Researcher: The target is a YCII-related domain-containing protein from Actinomycetes, possibly just one domain of it.

Its sequence is: MQFIMWSSHSPESEAGTPPSPELMADMAEFMNEVAQAGILVTAGGCPPSSQVVRITSEGGKITHTDGPFTETKELIGGFAIVDVKSMEEAVEWSTRFFKVGGGDGYGYVSPLFTGAGD

The starting minibinder is: GEREELEELRELLREAAEDARNNPAAFALLEAMIYMVSEAQSNPEFRSNPEARKRFKESLERMLSSLEERARR

A model of the two together, with the target as the first chain:
Amino acid sequence: MQFIMWSSHSPESEAGTPPSPELMADMAEFMNEVAQAGILVTAGGCPPSSQVVRITSEGGKITHTDGPFTETKELIGGFAIVDVKSMEEAVEWSTRFFKVGGGDGYGYVSPLFTGAGD
Amino acid sequence: GEREELEELRELLREAAEDARNNPAAFALLEAMIYMVSEAQSNPEFRSNPEARKRFKESLERMLSSLEERARR
């Protein structure tokens, strides 16, 4: 089953603070575990909200708003699509990601419908 | 030196990523590794932490070797 997982930037990441050397090493080791598990379909990252444009459709009117934004909890800092056996497994991978990263933020896990995985 | 070793690793990862363009999972991992090497190269604290550097480099090398072995199958 495919799931899409994403997280917001931490306050440090949103501010552009470089990760500590220890965090970089911990994340590299975690990514190796992800690779060994063979679960990854694709992944990516997004810059801090200062480089993001919000598009709003309201009453047929389209408007654009440039970042930065103060409410970033639903904005993508990073995402992954995984192929795992259950929602519980996907949530465990997302939980481990946050334990490794150690920063404050929001993470989301949703089933992903592709038409091929029905 | 340390700086040269990271640059060599970055170039190997870039070459591997070009070879993996038709494999989205491998490409995504390789692009993430390239980004992480670039962050390490520009971080002065990284240069002063030999244990973190060793763990980081070894993890990326293991991941690259694993992806290359899978590609041969």

Where do they meet?

Modeller: The binder lies along the target's helical stretch from P21 to Q36 and reaches a strand around V41. All structures and binding outcomes here are computed predictions, not laboratory measurements.

Researcher: What about the binder substitutions A40→G, F46→W, A52→M and F56→I? On the target, A40 grazes M24, F46 covers P21 and M24, A52 meets P21, and F56 spans M24, A25 and A28.

Modeller: They bring a predicted loss. M52 adds target E22, but W46 leaves target P21 and I56 leaves target A28, so thinner nonpolar coverage may be responsible.

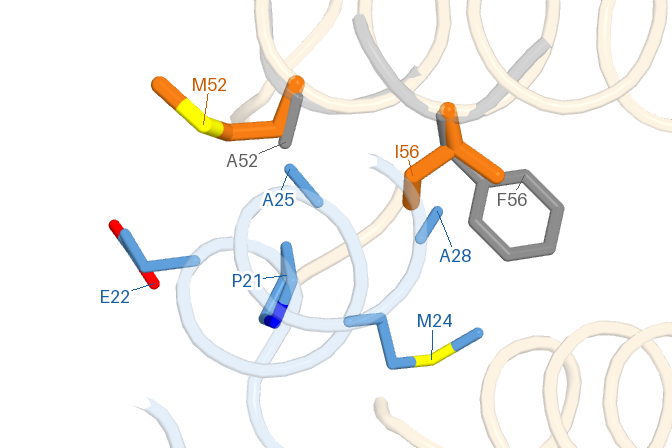
F56→I and A52→M appear near target P21, E22 and A28, with old side chains gray, new ones orange and target residues blue. Each close-up shows one of several predicted models, with close polar atoms joined by dashes; a bond that most other predictions lack is treated as absent in the text.

Researcher: And F46→L with S66→R, where the serine skims target Q36?

Modeller: This candidate shows a predicted loss. R66 hydrogen-bonds to target N32, but L46 gives up target M24, perhaps lacking the reach.

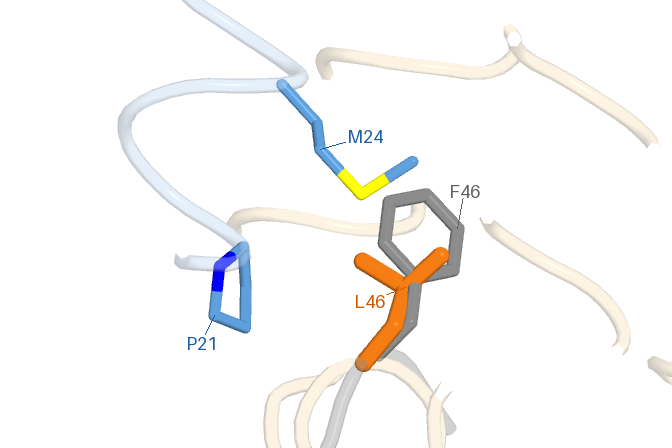
F46→L is shown beside target P21 and M24.

Researcher: How do A25→L and E68→K fare? Binder A25 rests on target V41, sharing a backbone hydrogen bond; E68 has no lasting contact.

Modeller: A predicted gain makes this the running best. L25 shifts its packing and backbone bond to target T42. Since K68 stays out of the interface, leucine is the likelier contributor, though it is not isolated.

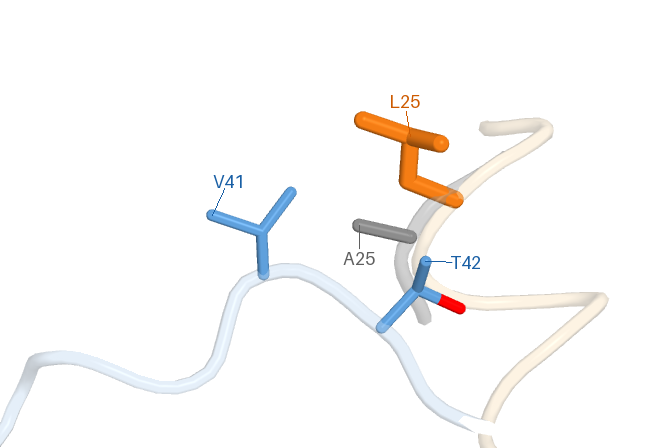
A25→L appears near target V41 and T42, with the old binder overlaid on the new pose.

Researcher: What of N49→Y and M63→T? N49 touches target P21, while M63 lies against target M31 and N32.

Modeller: The result is a predicted loss. Y49 keeps its contact. T63 hydrogen-bonds to target N32 but leaves M31, whose greasy side chain probably prefers a longer, nonpolar partner.

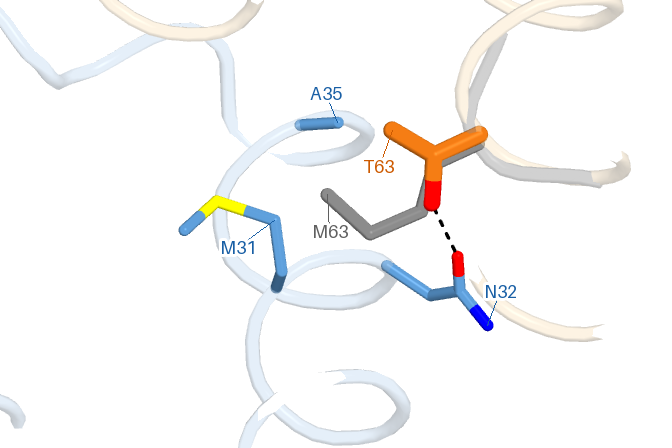
M63→T appears near target M31, N32 and A35, with the old binder overlaid on the new pose.

Researcher: Suppose L25→D, A32→Y and M63→L come together? The old residues meet target T42, A43 and G44 faintly, and M31 and N32, respectively.

Modeller: That gives a large predicted loss. L63 keeps methionine's contacts, Y32 only brushes target G44, and D25 moves to target V41. Placing a charge against valine may be costly.

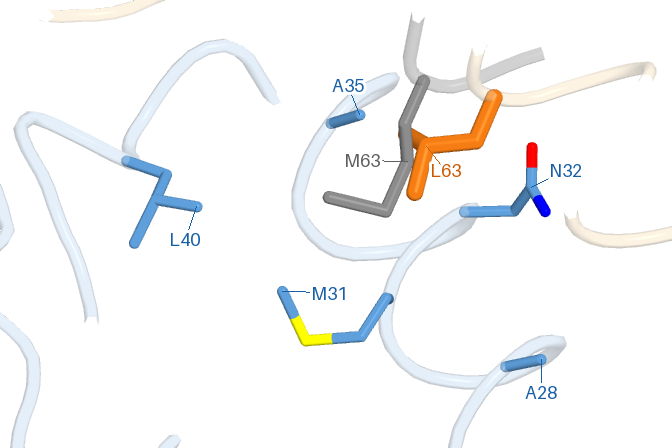
M63→L is shown among target M31, N32, A35 and L40.

Researcher: And M63→L with A28→G, whose alanine lightly touches target T42 and A43?

Modeller: A loss is predicted. G28 merely grazes target A43, and L63 keeps its bond to target N32 but packs only against M31. Glycine might loosen the binder's helix here.

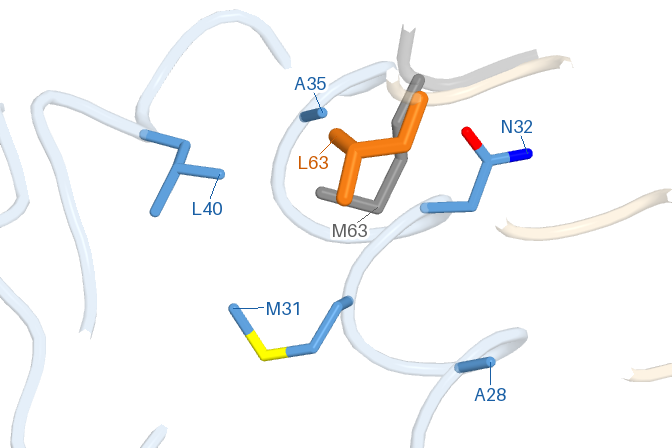
M63→L is drawn with target A28, M31 and N32.

Researcher: What happens with L25→M, M36→K and F46→M? L25 sits on target T42, M36 on target A28, and F46 on target P21 and M24.

Modeller: The predicted loss is large. M46 retains both partners, M25 shifts to target V41, and K36 leaves target A28. Lysine's charge plausibly suits this nonpolar patch poorly.

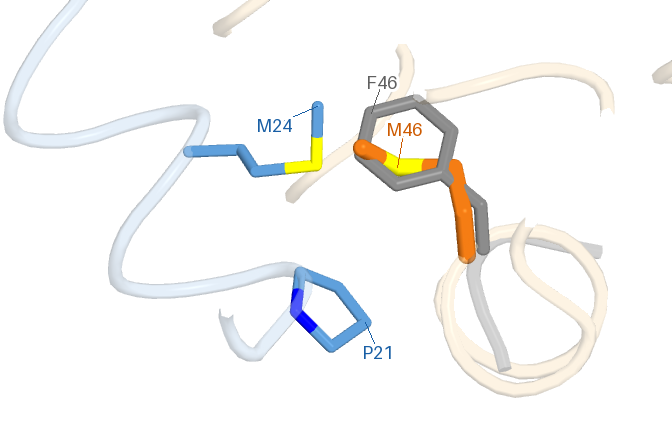
F46→M is shown against target P21 and M24.

Researcher: Consider L25→F, E39→D, R62→W and R70→S. L25 contacts target T42, E39 skims target M24, R62 brushes target N32 and Q36, and R70 hydrogen-bonds to target L40's backbone.

Modeller: This candidate suffers a large predicted loss. It has no reliable placement, so contacts cannot explain why.

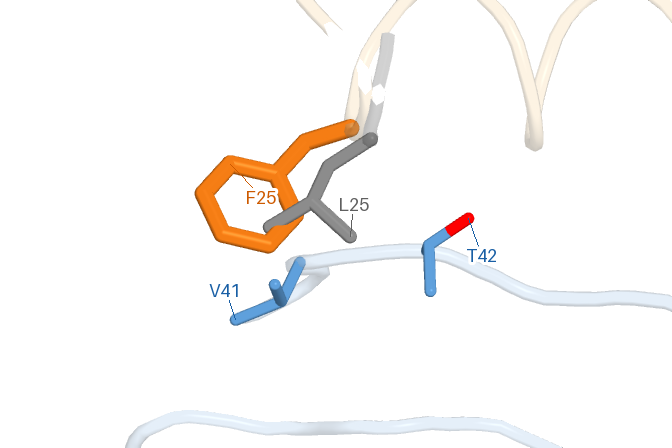
L25→F is overlaid on the earlier pose near target V41 and T42.

Researcher: What about L25→N, R62→G and R70→K, plus S66→A, whose serine grazes target A35 and Q36?

Modeller: Together they yield a predicted gain and become the running best. G62 makes a backbone hydrogen bond to target Q36, A66 settles on target A35, and K70 bonds to target G38's backbone. N25 has no steady partner. Smaller side chains at 62 and 66 may let the helices approach more closely.

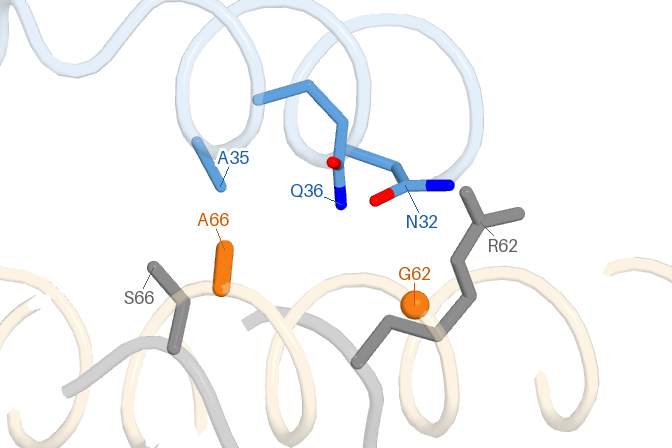
R62→G and S66→A are shown facing target N32, A35 and Q36.

Researcher: And A40→V, F46→Y, S59→W and K70→W? A40 and F46 adjoin target M24, S59 lies against target A28 and E29, and K70 reaches target G38.

Modeller: A large predicted loss follows, with no trustworthy pose. Tryptophan may crowd the space serine occupies, but that is conjecture.

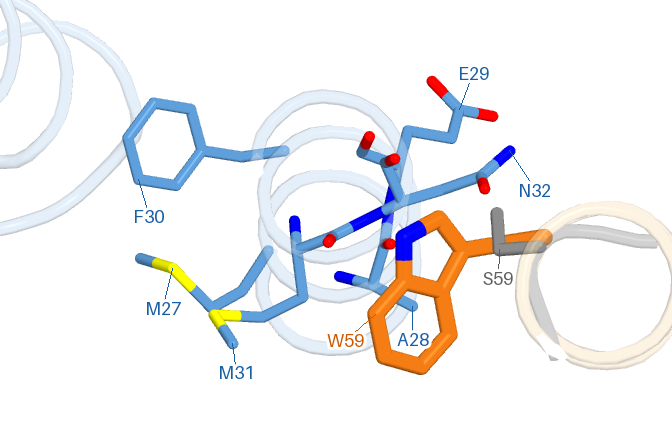
S59→W is overlaid on the earlier pose near target A28, E29 and N32.

Researcher: How about A32→Y, M63→L and K70→R? A32 now grazes target M31, M63 covers target M31, N32 and A35, and K70 bonds to target G38.

Modeller: It is a predicted gain, and all three join the running best. Y32 spreads across target M31, A43, G44 and G45, where small strand residues plausibly leave room for a ring. L63 holds target M31 and N32, R70 keeps the bond, and N25 engages target V41 and T42. Y32 and L63 also appear in the losing candidate with D25, so their surroundings seem to matter.

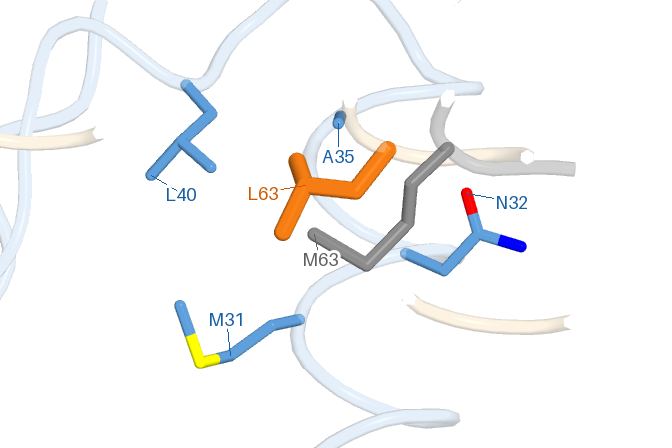
M63→L is shown beside target M31, N32 and A35.

Researcher: What do A40→H and R55→Y do? A40 skims target M24; R55 rests on target A25 and E29 and forms salt bridges with target D26 and E29.

Modeller: They produce a large predicted loss and an uncertain placement. Tyrosine cannot supply the positive charge those acids pair with, a likely contributor.

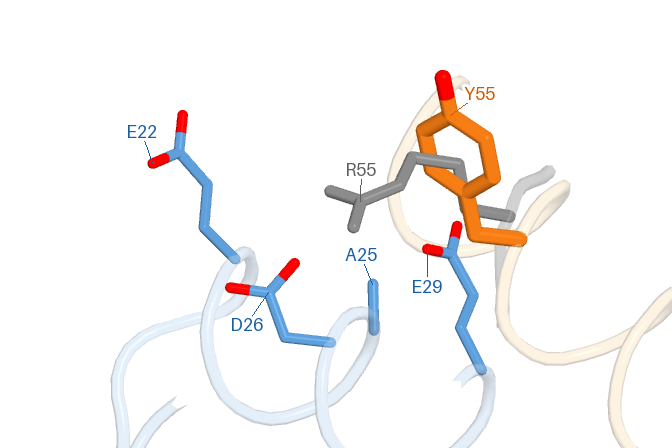
R55→Y is overlaid on the earlier pose near target A25, D26 and E29.

Researcher: And R55→W at that position, with N25→T, A52→V and G62→N? N25 meets target V41 and T42, A52 target P21, and G62 target Q36.

Modeller: Here too the predicted loss is large, without a dependable pose. Removing arginine's salt bridges is a shared suspect, though neither candidate isolates it.

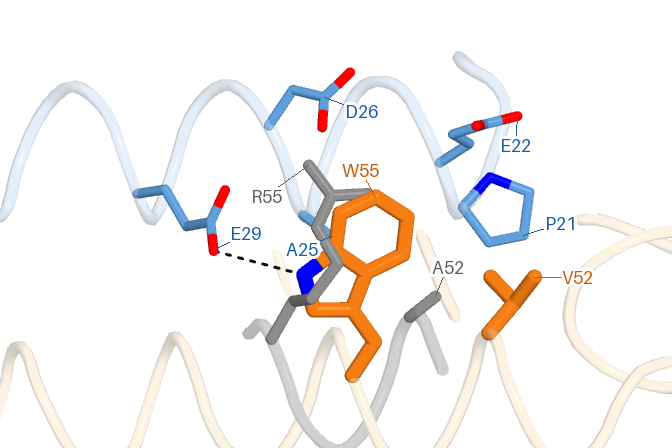
R55→W and A52→V appear with target P21, D26 and E29.

Researcher: Take F46→M, A52→F and S59→G. F46 covers target P21 and M24, A52 touches target P21, and S59 meets target A28 and E29.

Modeller: Predicted binding is essentially unchanged, so the running best stays. M46 keeps both contacts and F52 adds target E22 and A25, while G59 makes only faint contact. Added and lost packing may cancel.

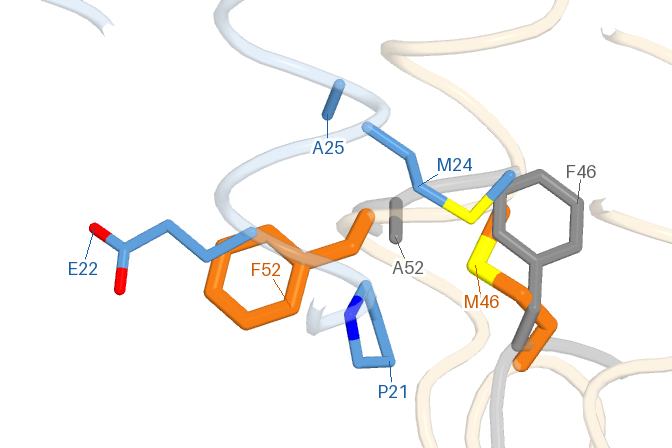
A52→F and F46→M are shown along target P21, E22, M24 and A25.

Researcher: What about N25→Q, N43→S, F56→L and L63→K? N25 bonds to target T42 and N43 to target P19's backbone; F56 covers target M24, A25 and A28, and L63 target M31 and N32.

Modeller: They incur a large predicted loss. No convincing pose emerges, but shrinking F56 and putting a charge beside target M31 could both weaken hydrophobic packing.

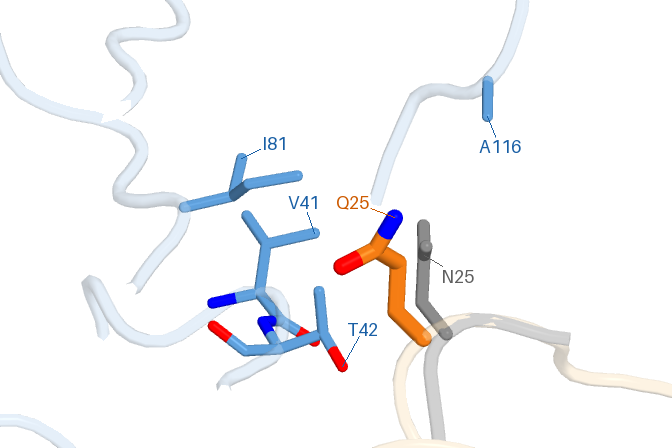
N25→Q is overlaid on the earlier pose near target V41 and T42.

Researcher: And F46→K, S59→A, A66→V and R73→K? F46 lies on target P21 and M24, S59 on target A28 and E29, and A66 on target A35; R73 has no stable partner.

Modeller: The prediction is a large loss, leaving the pose unresolved. Lysine on a nonpolar patch is one possible cause.

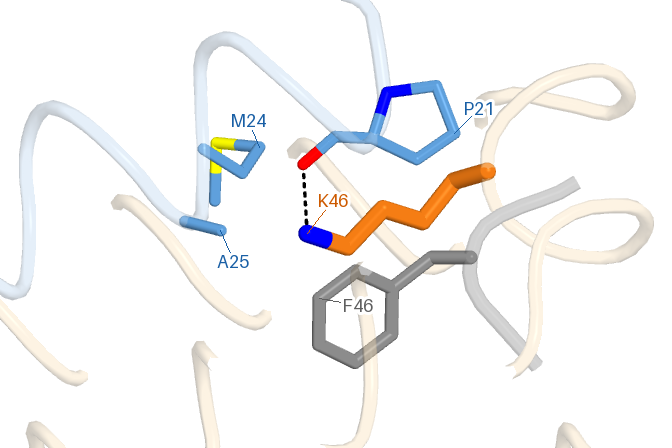
F46→K is drawn beside target P21, M24 and A25.

Researcher: How do N25→D, A52→D and L63→Y fare? N25 touches target V41 and T42, A52 target P21, and L63 target M31 and N32.

Modeller: A large predicted loss results, with no reliable contacts to read. Both aspartates would face uncharged surface, which probably compensates poorly for the water they shed.

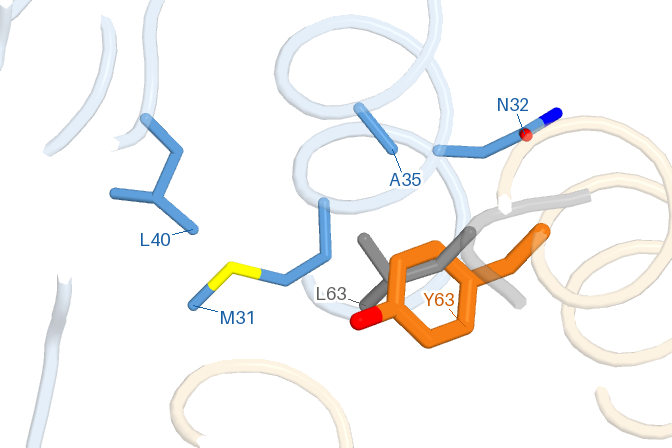
L63→Y is shown among target M31, N32, A35 and L40.

Researcher: Which design comes out best overall?

Modeller: The one carrying A25→N, A32→Y, R62→G, M63→L, S66→A and E68→K, a large predicted gain over the start with a confidently modelled interface.

Its sequence is: GEREELEELRELLREAAEDARNNPNAFALLEYMIYMVSEAQSNPEFRSNPEARKRFKESLEGLLSALKERARR

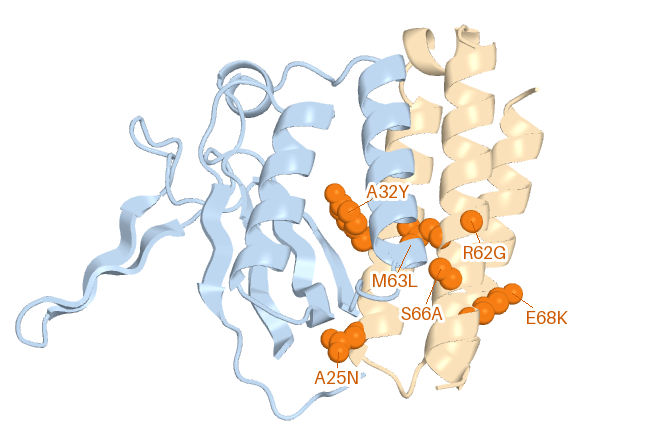
The final complex shows the target in pale blue and the binder in pale orange, with side chains changed from the start as orange spheres.

Researcher: What does this target want from a binder?

Modeller: The predictions favor nonpolar cover for target P21, M24, A28 and M31, supplied by binder M36, F46, F56 and L63, with Y32 reaching the strand. Methionine can serve at 46 or 63. Around that core, they favor arginine at 55 for target D26 and E29, small residues at 59, 62 and 66, and backbone-involving hydrogen bonds from binder N25, N43 and R70.

Because the substitutions come in groups, individual lessons remain inferences. Still, the predictions argue against charges at binder positions 25, 36, 46, 52 and 63, bulk at 59, and trading R55 for an aromatic ring.